# Shaping a minibinder for V-type ATP synthase subunit C

The starting design is a helical minibinder of 73 residues, set against V-type ATP synthase subunit C from Thermoplasmata.

Target: MFEILDYLMWFTAVTLLSIAVGFMSWKVAPYFKFAYPTAKVQAIGNPFVREKELQQLLESKSLDSFKNNLNSFKDYSVEGVTAAEIQRSLDQHFLRAVRMIQKDGPKKLRKFYDAYLEIVDGGMIKHVLKAKIMEEEIKEELPVILPESKEVIGIIKSTPLEELVSVLKERGFDEEVVEALKDGGKDVVALDVAMDKWFLGKLKSVKTPREVTKIKNEFVARLMDIRNIRNLLRAKQLGYRREDCEKLFIAEGQEVPRWMFKEMVTADGSGSLIDVLQGTFYFPFLKKELDRGGGEKSMQPFENALDKALLEVAGSLSIKNFPLFGPLLRFIIAKEFEIRNLKVIAKGIEENVGVGRIKPLLIMEE

Starting design: MRSLYEFLYSSDSDDSDPELRFYAYPLFYEGNAADPLFEYAKSSGVSPSKRDLLRKLFLWYGYIDLADAIADL

Computed backbone of the complex, before any changes:
Amino acid sequence: MFEILDYLMWFTAVTLLSIAVGFMSWKVAPYFKFAYPTAKVQAIGNPFVREKELQQLLESKSLDSFKNNLNSFKDYSVEGVTAAEIQRSLDQHFLRAVRMIQKDGPKKLRKFYDAYLEIVDGGMIKHVLKAKIMEEEIKEELPVILPESKEVIGIIKSTPLEELVSVLKERGFDEEVVEALKDGGKDVVALDVAMDKWFLGKLKSVKTPREVTKIKNEFVARLMDIRNIRNLLRAKQLGYRREDCEKLFIAEGQEVPRWMFKEMVTADGSGSLIDVLQGTFYFPFLKKELDRGGGEKSMQPFENALDKALLEVAGSLSIKNFPLFGPLLRFIIAKEFEIRNLKVIAKGIEENVGVGRIKPLLIMEE
Amino acid sequence: MRSLYEFLYSSDSDDSDPELRFYAYPLFYEGNAADPLFEYAKSSGVSPSKRDLLRKLFLWYGYIDLADAIADL
């Protein structure tokens, strides 16, 4: 009698302890899934090309010297003889970096990285579409990361302009993108907006692990804010009417809701538009360029300011979600801008234009 | 009739200009060089065919004031 009761008490105690251990393991498991990839990106650094290393690269007398210097600093293994070949090698480096994080991290995040890479290639697809509409022939193989993007570009290049709309619709292009193409591409910003809505919508819809969904949603919302501001600045520069500008709203972002976007639409000039953004994360970056006389000749200084703001968004997310998804997002964004800078440097060396003309074009963290 | 891509990638013609190709490349692919491109084109005195290509490039990226100004050079 007492032996059986003691045995049942021990069995119950062991069972409850096992349940408690299982519950605790379940709560900490997400941290283990991110520990390895986060440690890897921290060891690589972010961005790793600093002022001293950048100056050495800028002073390279040849592409061969540039390549050797770059490969001596850190995780780069760049190949090629021409700037175009080196730039393609840099794109492959970016793909390998994203694939590393994707492979080493949670399986539920894999589709997020695929959708993000689609956005990266989306810029080149937009350029090819605009070139096709302008009746410009593209003979060169263009730099894209994904095989699917290369196939899409090939189809656009080989399809006669009069057939392009129906072919792209059949290939599953979003209806709004197809509609923007029907007007012969005269609505320059409408195509950009339609493409942004399509790709950002796909990125937003990706399901993610519960513990990182808030950070993923904030990241996508910040991308939407930046795109809303950039697209509106372009539309106003092109002389779009107020009712046409209002149609360019992609989605509610983190700090730029529809009511604020409408106020920016009614603003008269860049200064008034930027003043609507007071209190947002983006305002200090845009205000700094406005105070320097930015916007008097073009919108480029404000677009550069938004690129710098995106780098700072990535930094903020790294802190908020350390050591989970935030540091990985920061690494990807910083690596993307670093590679963009390296491509510009390589082209400048090939064209022999000198440091004074290359350095101002680089986008860097401060 | 010179295309935008022949302008950007051909280096074997009499009107080849490495600095113009450099500035146009970042703007066409990365979008960062509109002001430097315009100032270089203004100072160096580009041909009418190059001006029309640059006007298209500026319009495409939304720099309508630079597009109008380049046409008047």
């Amino acid at each position: 009698m007492f032996e059986i009761l003691d045995y049942l008490m021990w069995f119950t105690a062991v069972t409850l302890l096992s349940i408690a251990v299982g519950f605790m393991s379940w709560k900490v498991a997400p941290y283990f899934k991110f520990a390895y990839p986060t440690a890897k990106v921290q060891a690589i650094g972010n961005p790793f090309v600093r002022e001293k290393e950048l100056q050495q690269l800028l002073e390279s007398k040849s592409l061969d010297s540039f390549k050797n210097n770059l490969n001596s600093f850190k995780d780069y293994s760049v190949e090629g003889v021409t700037a175009a070949e080196i730039q393609r090698s840099l794109d492959q480096h970016f793909l390998r970096a994203v694939r590393m994080i994707q492979k080493d991290g949670p399986k539920k995040l894999r589709k997020f990285y695929d959708a993000y890479l689609e956005i990266v290639d989306g810029g080149m697809i937009k350029h090819v579409l605009k070139a096709k509409i302008m009746e410009e022939e593209i003979k060169e193989e263009l730099p894209v990361i994904l095989p699917e993007s290369k196939e899409v570009i090939g189809i656009i290049k080989s399809t006669p302009l009069e057939e392009l709309v129906s072919v792209l619709k059949e290939r599953g292009f979003d209806e709004e993108v197809v509609e923007a193409l029907k007007d012969g591409g005269k609505d320059v910003v409408a195509l950009d907006v339609a493409m942004d809505k399509w790709f950002l919508g796909k990125l937003k819809s990706v399901k993610t692990p519960r513990e990182v969904t808030k950070i993923k949603n904030e990241f996508v919302a910040r991308l939407m804010d930046i795109r809303n501001i950039r697209n509106l600045l372009r539309a106003k520069q092109l002389g779009y009417r107020r009712e046409d500008c209002e149609k360019l709203f992609i989605a509610e972002g983190q700090e730029v809701p529809r009511w604020m976007f409408k106020e920016m639409v009614t603003a008269d000039g860049s200064g008034s538009l930027i003043d609507v953004l007071q209190g947002t994360f983006y305002f200090p970056f845009l205000k700094k360029e406005l105070d320097r006389g930015g916007g008097e000749k073009s919108m480029q200084p404000f677009e550069n300011a938004l690129d710098k703001a995106l780098l700072e968004v990535a930094g903020s997310l790294s802190i908020k979600n350390f050591p989970l998804f935030g540091p990985l997002l920061r690494f990807i964004i910083a690596k993307e801008f670093e590679i963009r800078n390296l491509k510009v440097i390589a082209k400048g060396i090939e064209e022999n234009v000198g440091v004074g003309r290359i350095k101002p074009l680089l986008i860097m963290e401060e | 009739m010179r295309s935008l891509y022949e302008f950007l990638y051909s280096s074997d013609s009499d009107d080849s200009d490495p600095e113009l190709r450099f500035y146009a490349y970042p703007l066409f692919y990365e979008g960062n060089a509109a002001d430097p491109l315009f100032e270089y084109a203004k100072s160096s005195g580009v041909s009418p065919s190059k001006r029309d290509l640059l006007r298209k490039l500026f319009l495409w990226y939304g720099y309508i004031d630079l597009a109008d100004a380049i046409a008047d050079l």

The binder's helix 2 lies along the target's Arg340 to Leu361 stretch, helix 3 meets target Ser298 and Gln300, and helix 4 rests near target His127 and Met134. All structures and binding effects here are computed; none is measured.

Each mutant is built on and compared with the incumbent, the best design so far. Residues numbered up to 73 below are the binder's, and higher numbers are the target's.

## 1. What does Glu19Asp/Phe22Lys do?

In helix 2, Glu19 forms a salt bridge with target Arg357, and Phe22 nestles among Val344, Val353, Ile358 and Leu361. Predicted affinity is far lower, and no reliable pose emerges. A charge in that greasy pocket is probably costly, though the shorter acid may contribute.

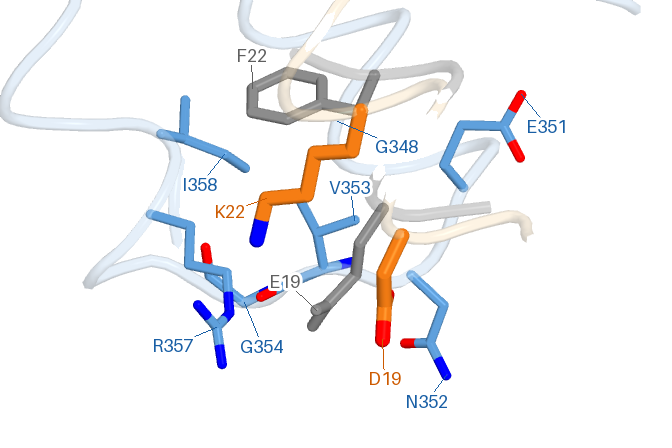
Glu19Asp/Phe22Lys overlaid on the incumbent's pose near Val353, Arg357 and Ile358, with old side chains gray, new ones orange and target residues blue. Only one of the repeated predictions is pictured each time, with dashes for its possible hydrogen bonds; only those that persist from model to model count as bonds in the text.

## 2. How does Ala33Pro/Leu59Glu fare?

Loop residue Ala33 touches target Leu361, while Leu59 in helix 4 grazes Val188. The pair is predicted to impair binding. Pro33 adds contact with Gln300 and Glu59 stays peripheral, but Glu30 loses its salt bridge to Arg340. Proline's rigidity may disturb the loop.

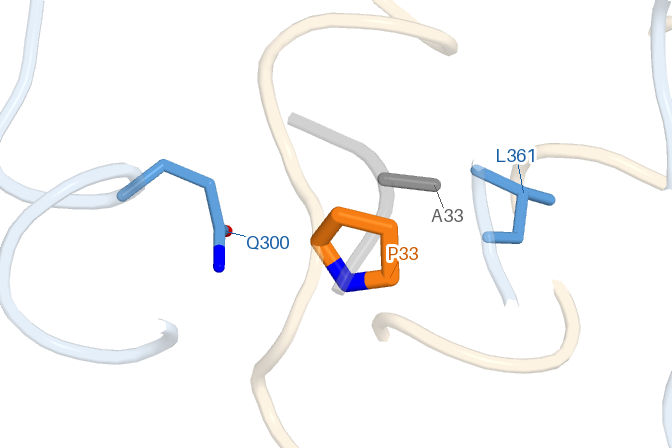
Ala33Pro with target Gln300 and Leu361.

## 3. What follows from Asn32Ala/Lys56Leu?

Loop residue Asn32 hydrogen-bonds to target Gln300 and Arg340, and Lys56 in helix 4 pairs with Glu136. This mutant is expected to reduce affinity. Both replacements only skim the target, and the Glu30 salt bridge goes too. Polar links seem to be surrendered with nothing in return.

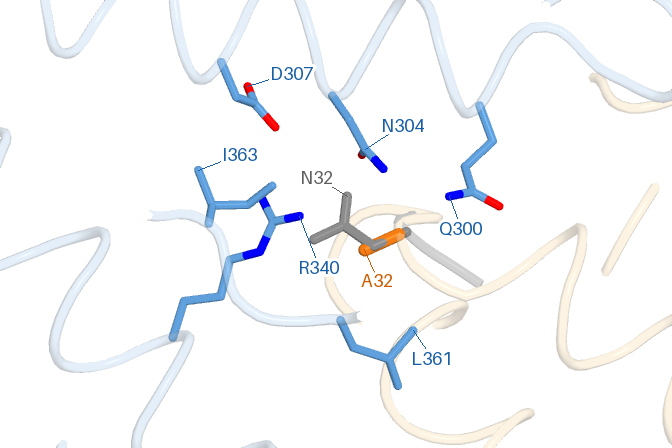
Asn32Ala near target Gln300 and Arg340.

## 4. How does Tyr5Phe/Ala33Val/Leu66Met compare?

Tyr5 in helix 1 leans on target Ile138, Ala33 on Leu361, and Leu66 in helix 5 on Lys297 and Ser298. Predicted affinity is lower. Phe5 reaches further, to Glu140 and Leu142, and Val33 keeps its partner, but Met66 comes away. The pose shifts, obscuring the cause.

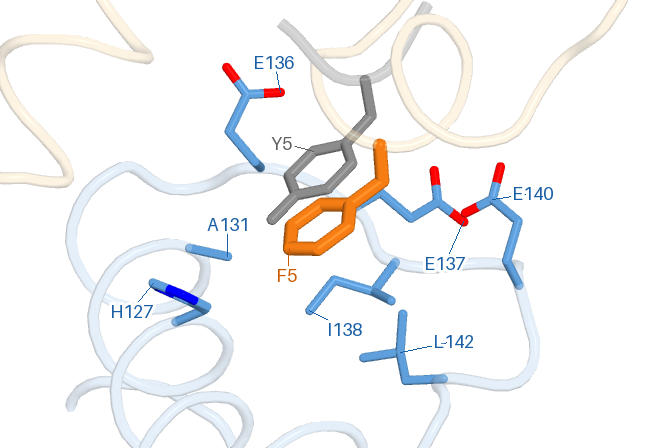
Tyr5Phe with target Ile138, Glu140 and Leu142.

## 5. What happens with Arg21Tyr/Ala33Gln/Tyr40Gln?

Arg21 in helix 2 pairs with target Glu351, Ala33 touches Leu361, and Tyr40 in helix 3 has no lasting target contact. Together the changes are predicted to impair binding severely. No dependable pose remains; removing Arg21's charge is one plausible cause.

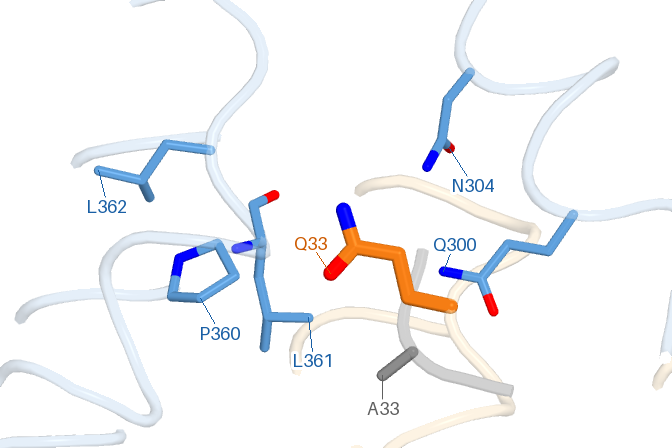
Ala33Gln superimposed on the incumbent's pose near target Gln300 and Leu361.

## 6. What is the effect of Tyr25Val/Asp35Tyr?

Tyr25 in helix 2 hydrogen-bonds to target Gln87 and rests on Lys347; Asp35 in helix 3 bonds to Ser298 and Gln300. Predicted affinity is lower. Val25 keeps only Lys347, while Tyr35 lies against Gln237, Ser298 and Met299. That packing may not repay the lost hydrogen bonds.

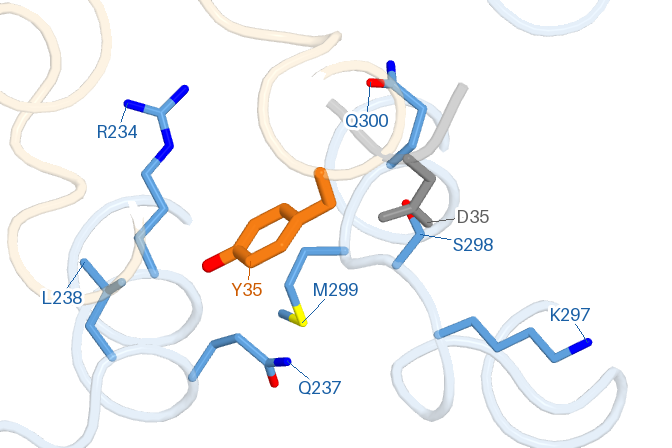
Asp35Tyr with target Gln237, Ser298 and Met299.

## 7. What does Pro18Ser/Glu30Phe/Asn32Thr do?

In helix 2, Pro18 touches target Glu351 and Glu30 pairs with Arg340; Asn32 bonds to Gln300 and Arg340. The combination is predicted to improve binding and becomes the incumbent. Ser18 still meets Glu351, Thr32 just brushes Gln300, and Phe30 spreads over Arg340, Lys343 and Val344. A ring against those long side-chain stems may outweigh the lost polar links, although no change is tested alone.

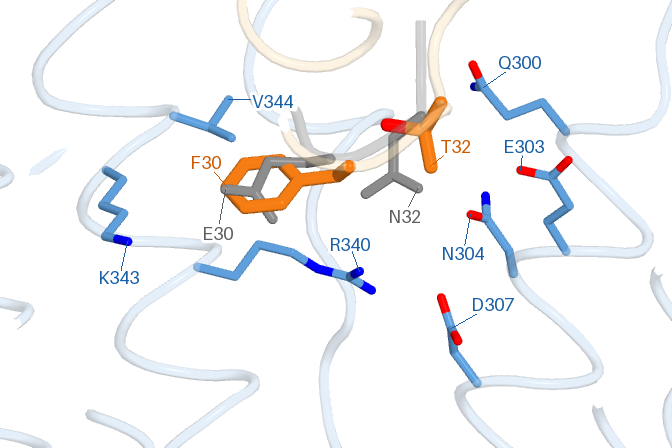
Glu30Phe and Asn32Thr near target Gln300, Arg340, Lys343 and Val344.

## 8. How does Pro26Glu/Tyr63Val fare?

Pro26 in helix 2 grazes target Leu361, and loop residue Tyr63 hydrogen-bonds to Glu303. The mutant is expected to reduce affinity. Glu26 presses on Val344 and Leu361, an unpromising setting for an acid, and Val63 loses touch with the target. Either could be responsible.

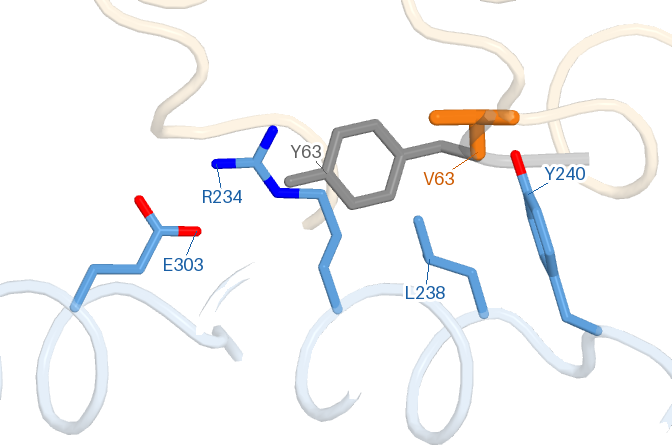
Tyr63Val near target Arg234, Leu238 and Glu303.

## 9. What follows from Ser3Arg/Phe30Tyr?

Ser3, near the N-terminus, brushes target Glu137 and Glu140, while Phe30 covers Arg340, Lys343 and Val344. Predicted affinity is essentially unchanged, so the incumbent stays. Arg3 finds no stable partner. Tyr30 remains on Arg340 and hydrogen-bonds to Lys343, suggesting that either ring suits this spot.

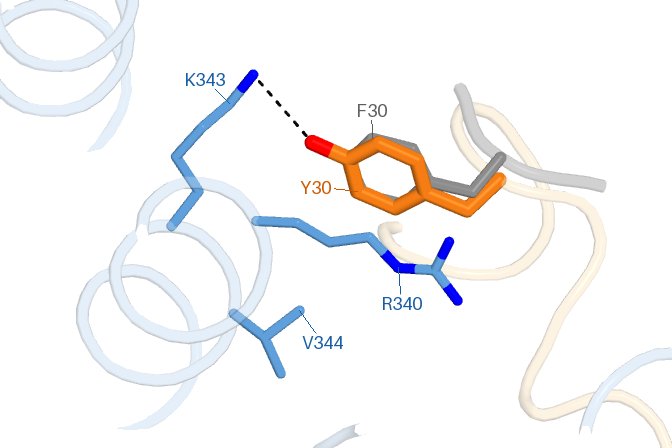
Phe30Tyr with target Arg340, Lys343 and Val344.

## 10. How does Met1Arg/Tyr29Glu compare?

Met1 has no settled target contact, and Tyr29 in helix 2 sits against target Met124 and Pro143. Predicted affinity is higher, and both changes are carried forward. Arg1 also stays clear, while Glu29 forms salt bridges with Arg88 and Lys343. These probably outweigh repulsion from nearby Asp91, though Arg1 could act indirectly.

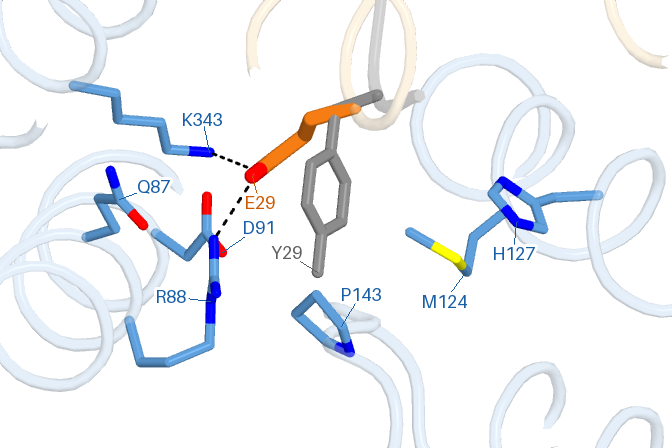
Tyr29Glu near target Arg88, Asp91, Met124 and Lys343.

## 11. What happens with Tyr5Pro/Phe22Glu?

Tyr5 now lies on target Glu140 and Leu142 and bonds to the Glu141 backbone; Phe22 fills its pocket. The pair is expected to reduce affinity sharply, leaving no credible pose. Glutamate would bury a charge near Glu351, and proline may distort helix 1.

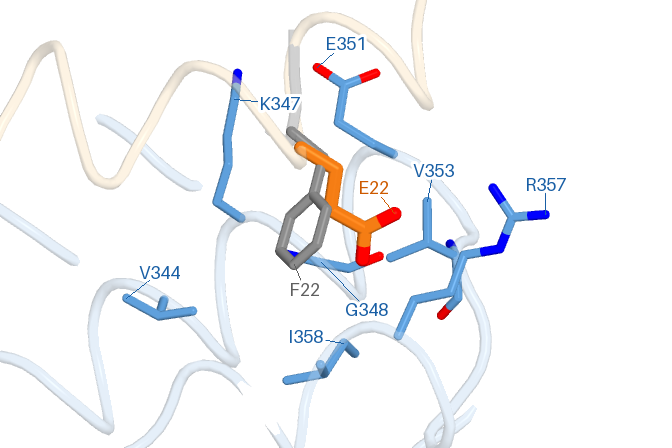
Phe22Glu laid onto the incumbent's pose among target Val344, Glu351 and Ile358.

## 12. What is the effect of Ser18Asp/Phe22Ala?

Ser18 touches target Glu351, at the rim of the pocket holding Phe22. Predicted affinity is lower. The binder still docks, but Ala22 reaches only Glu351 and Val353, and Asp18 puts like charge beside Glu351. An underfilled pocket and repulsion probably both count.

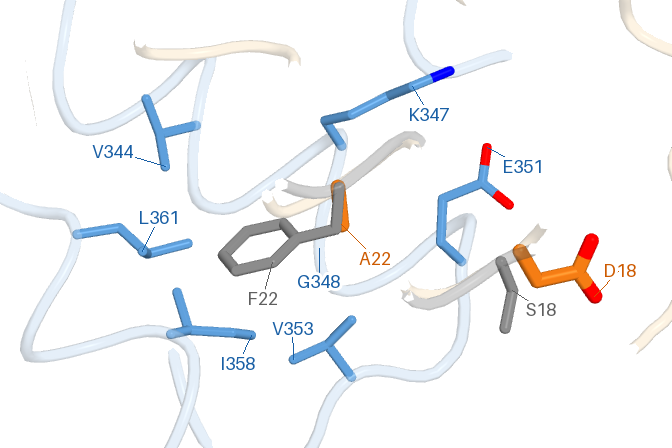
Ser18Asp/Phe22Ala with target Glu351, Val353 and Ile358.

## 13. What does Glu29Leu/Gly62Arg/Tyr63Ala do?

Glu29 pairs with target Arg88 and Lys343, loop residue Gly62 skims Val188 and Leu238, and Tyr63 bonds to Glu303. The trio is predicted to impair binding greatly. Leu29 rests on Gln87 and Ala63 on Leu238; Arg62 pairs with Asp192 but approaches the like-charged Arg234. Losing Glu29's salt bridges may matter, as may losing glycine's flexibility.

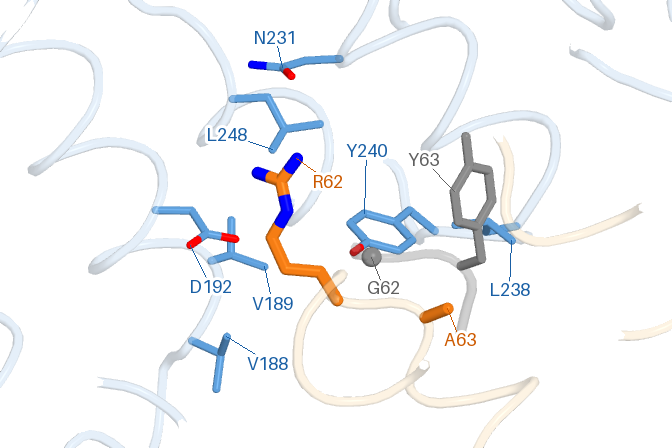
Gly62Arg and Tyr63Ala near target Val188, Asp192 and Leu238.

## 14. How does Glu6Arg/Phe30Arg/Trp60Tyr fare?

Glu6 in helix 1 pairs with target Lys139, Phe30 lies on Arg340 and Lys343, and Trp60 in helix 4 covers His127, Lys130, Ala131 and Met134. Predicted affinity is much lower. Tyr60 preserves those contacts, and Arg6 makes a backbone hydrogen bond with Glu140. Arg30 pairs with Glu336 but crowds Arg340, and Glu29 loses Arg88, so positive charge in this basic patch is a likely culprit.

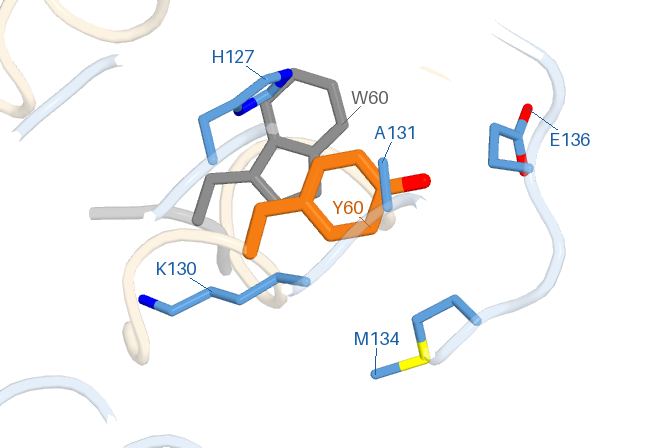
Trp60Tyr with target His127, Lys130, Ala131 and Met134.

## 15. What follows from Phe22Tyr/Tyr23Trp?

Phe22 occupies its pocket, and neighboring Tyr23 leans on target Arg357. These changes are expected to reduce affinity drastically, and no trustworthy pose is found. The pocket may not accommodate a hydroxyl, or tryptophan may be too bulky next door.

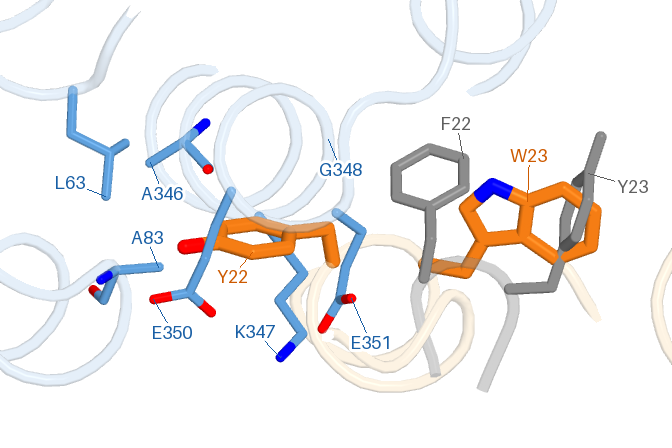
Phe22Tyr/Tyr23Trp overlaid on the incumbent's pose near target Lys347, Gly348 and Glu351.

## 16. How does Leu8Val/Trp60Leu compare?

Leu8 in helix 1 makes a backbone hydrogen bond with target Lys347, and Trp60 covers the patch from His127 to Met134. The mutant is expected to enhance affinity and takes over as incumbent. Both smaller residues keep these contacts; elsewhere Ser3 bonds to Glu140 and Tyr23 regains Leu361, while Tyr63 loses Glu303. The binder may settle more comfortably, but the contacts offer no clear explanation.

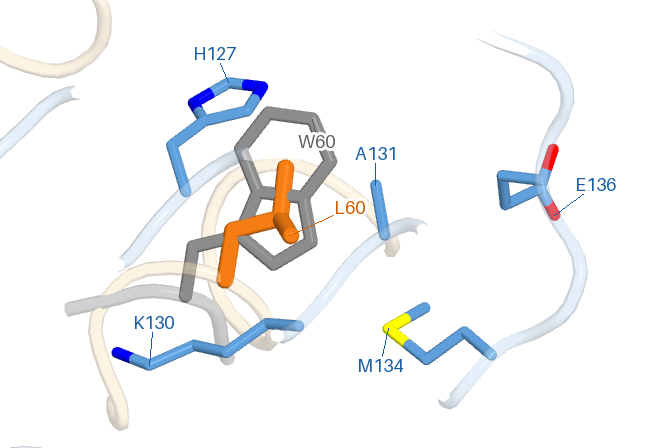
Trp60Leu against target His127, Lys130, Ala131 and Met134.

## 17. What happens with Phe30Ala/Leu60Phe/Tyr63Thr?

Phe30 rests on target Arg340 and Lys343, Leu60 spans His127 to Met134, and Tyr63 now leans on Arg234. Predicted affinity is far lower. Ala30 and Thr63 lose their hold, and Phe60 retains only His127 and Ala131. Thinner packing at all these sites is the probable cause.

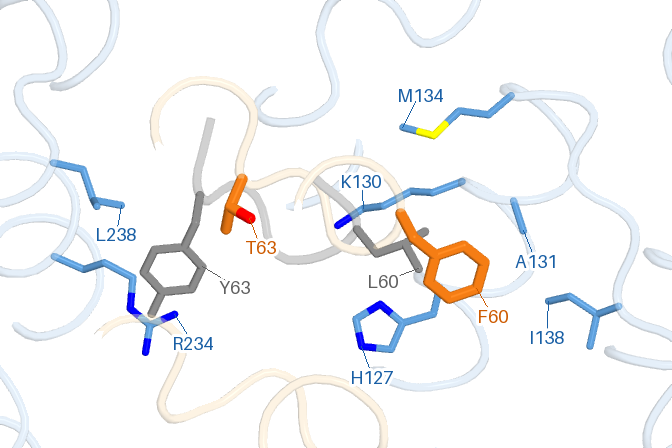
Leu60Phe and Tyr63Thr near target His127, Ala131, Met134 and Arg234.

## What the predictions favor

The best design is mutant 16, with far higher predicted affinity than the start and a confidently modelled interface. It carries Met1Arg/Leu8Val/Pro18Ser/Tyr29Glu/Glu30Phe/Asn32Thr/Trp60Leu.

Final design: RRSLYEFVYSSDSDDSDSELRFYAYPLFEFGTAADPLFEYAKSSGVSPSKRDLLRKLFLLYGYIDLADAIADL

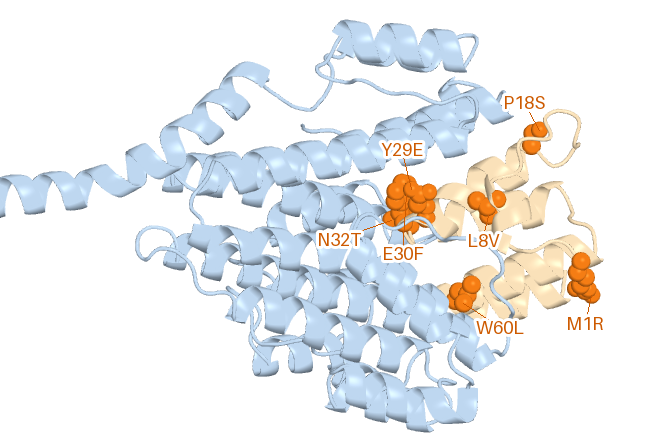
The final complex, with the target pale blue, the binder pale orange and side chains that differ from the start as orange spheres.

Because changes come in groups, each preference is an inference. The predictions favor a binder anchored by helix 2, with phenylalanine at 22 filling the target's Val344, Val353, Ile358 and Leu361 pocket. Around it, they favor Glu19 facing Arg357, Arg21 facing Glu351, and Tyr25 bonding to Gln87. The target's basic patch suits an acid at 29, between Arg88 and Lys343, and phenylalanine or tyrosine at 30, over Arg340. Further out, leucine at 60 is enough to cover His127 through Met134, with Lys56 paired to Glu136 and Asp35 bonded to Ser298.

The predictions argue against replacing Phe22, especially with a charge, and against an acid at 18, arginine or alanine at 30, and small side chains in place of Tyr63.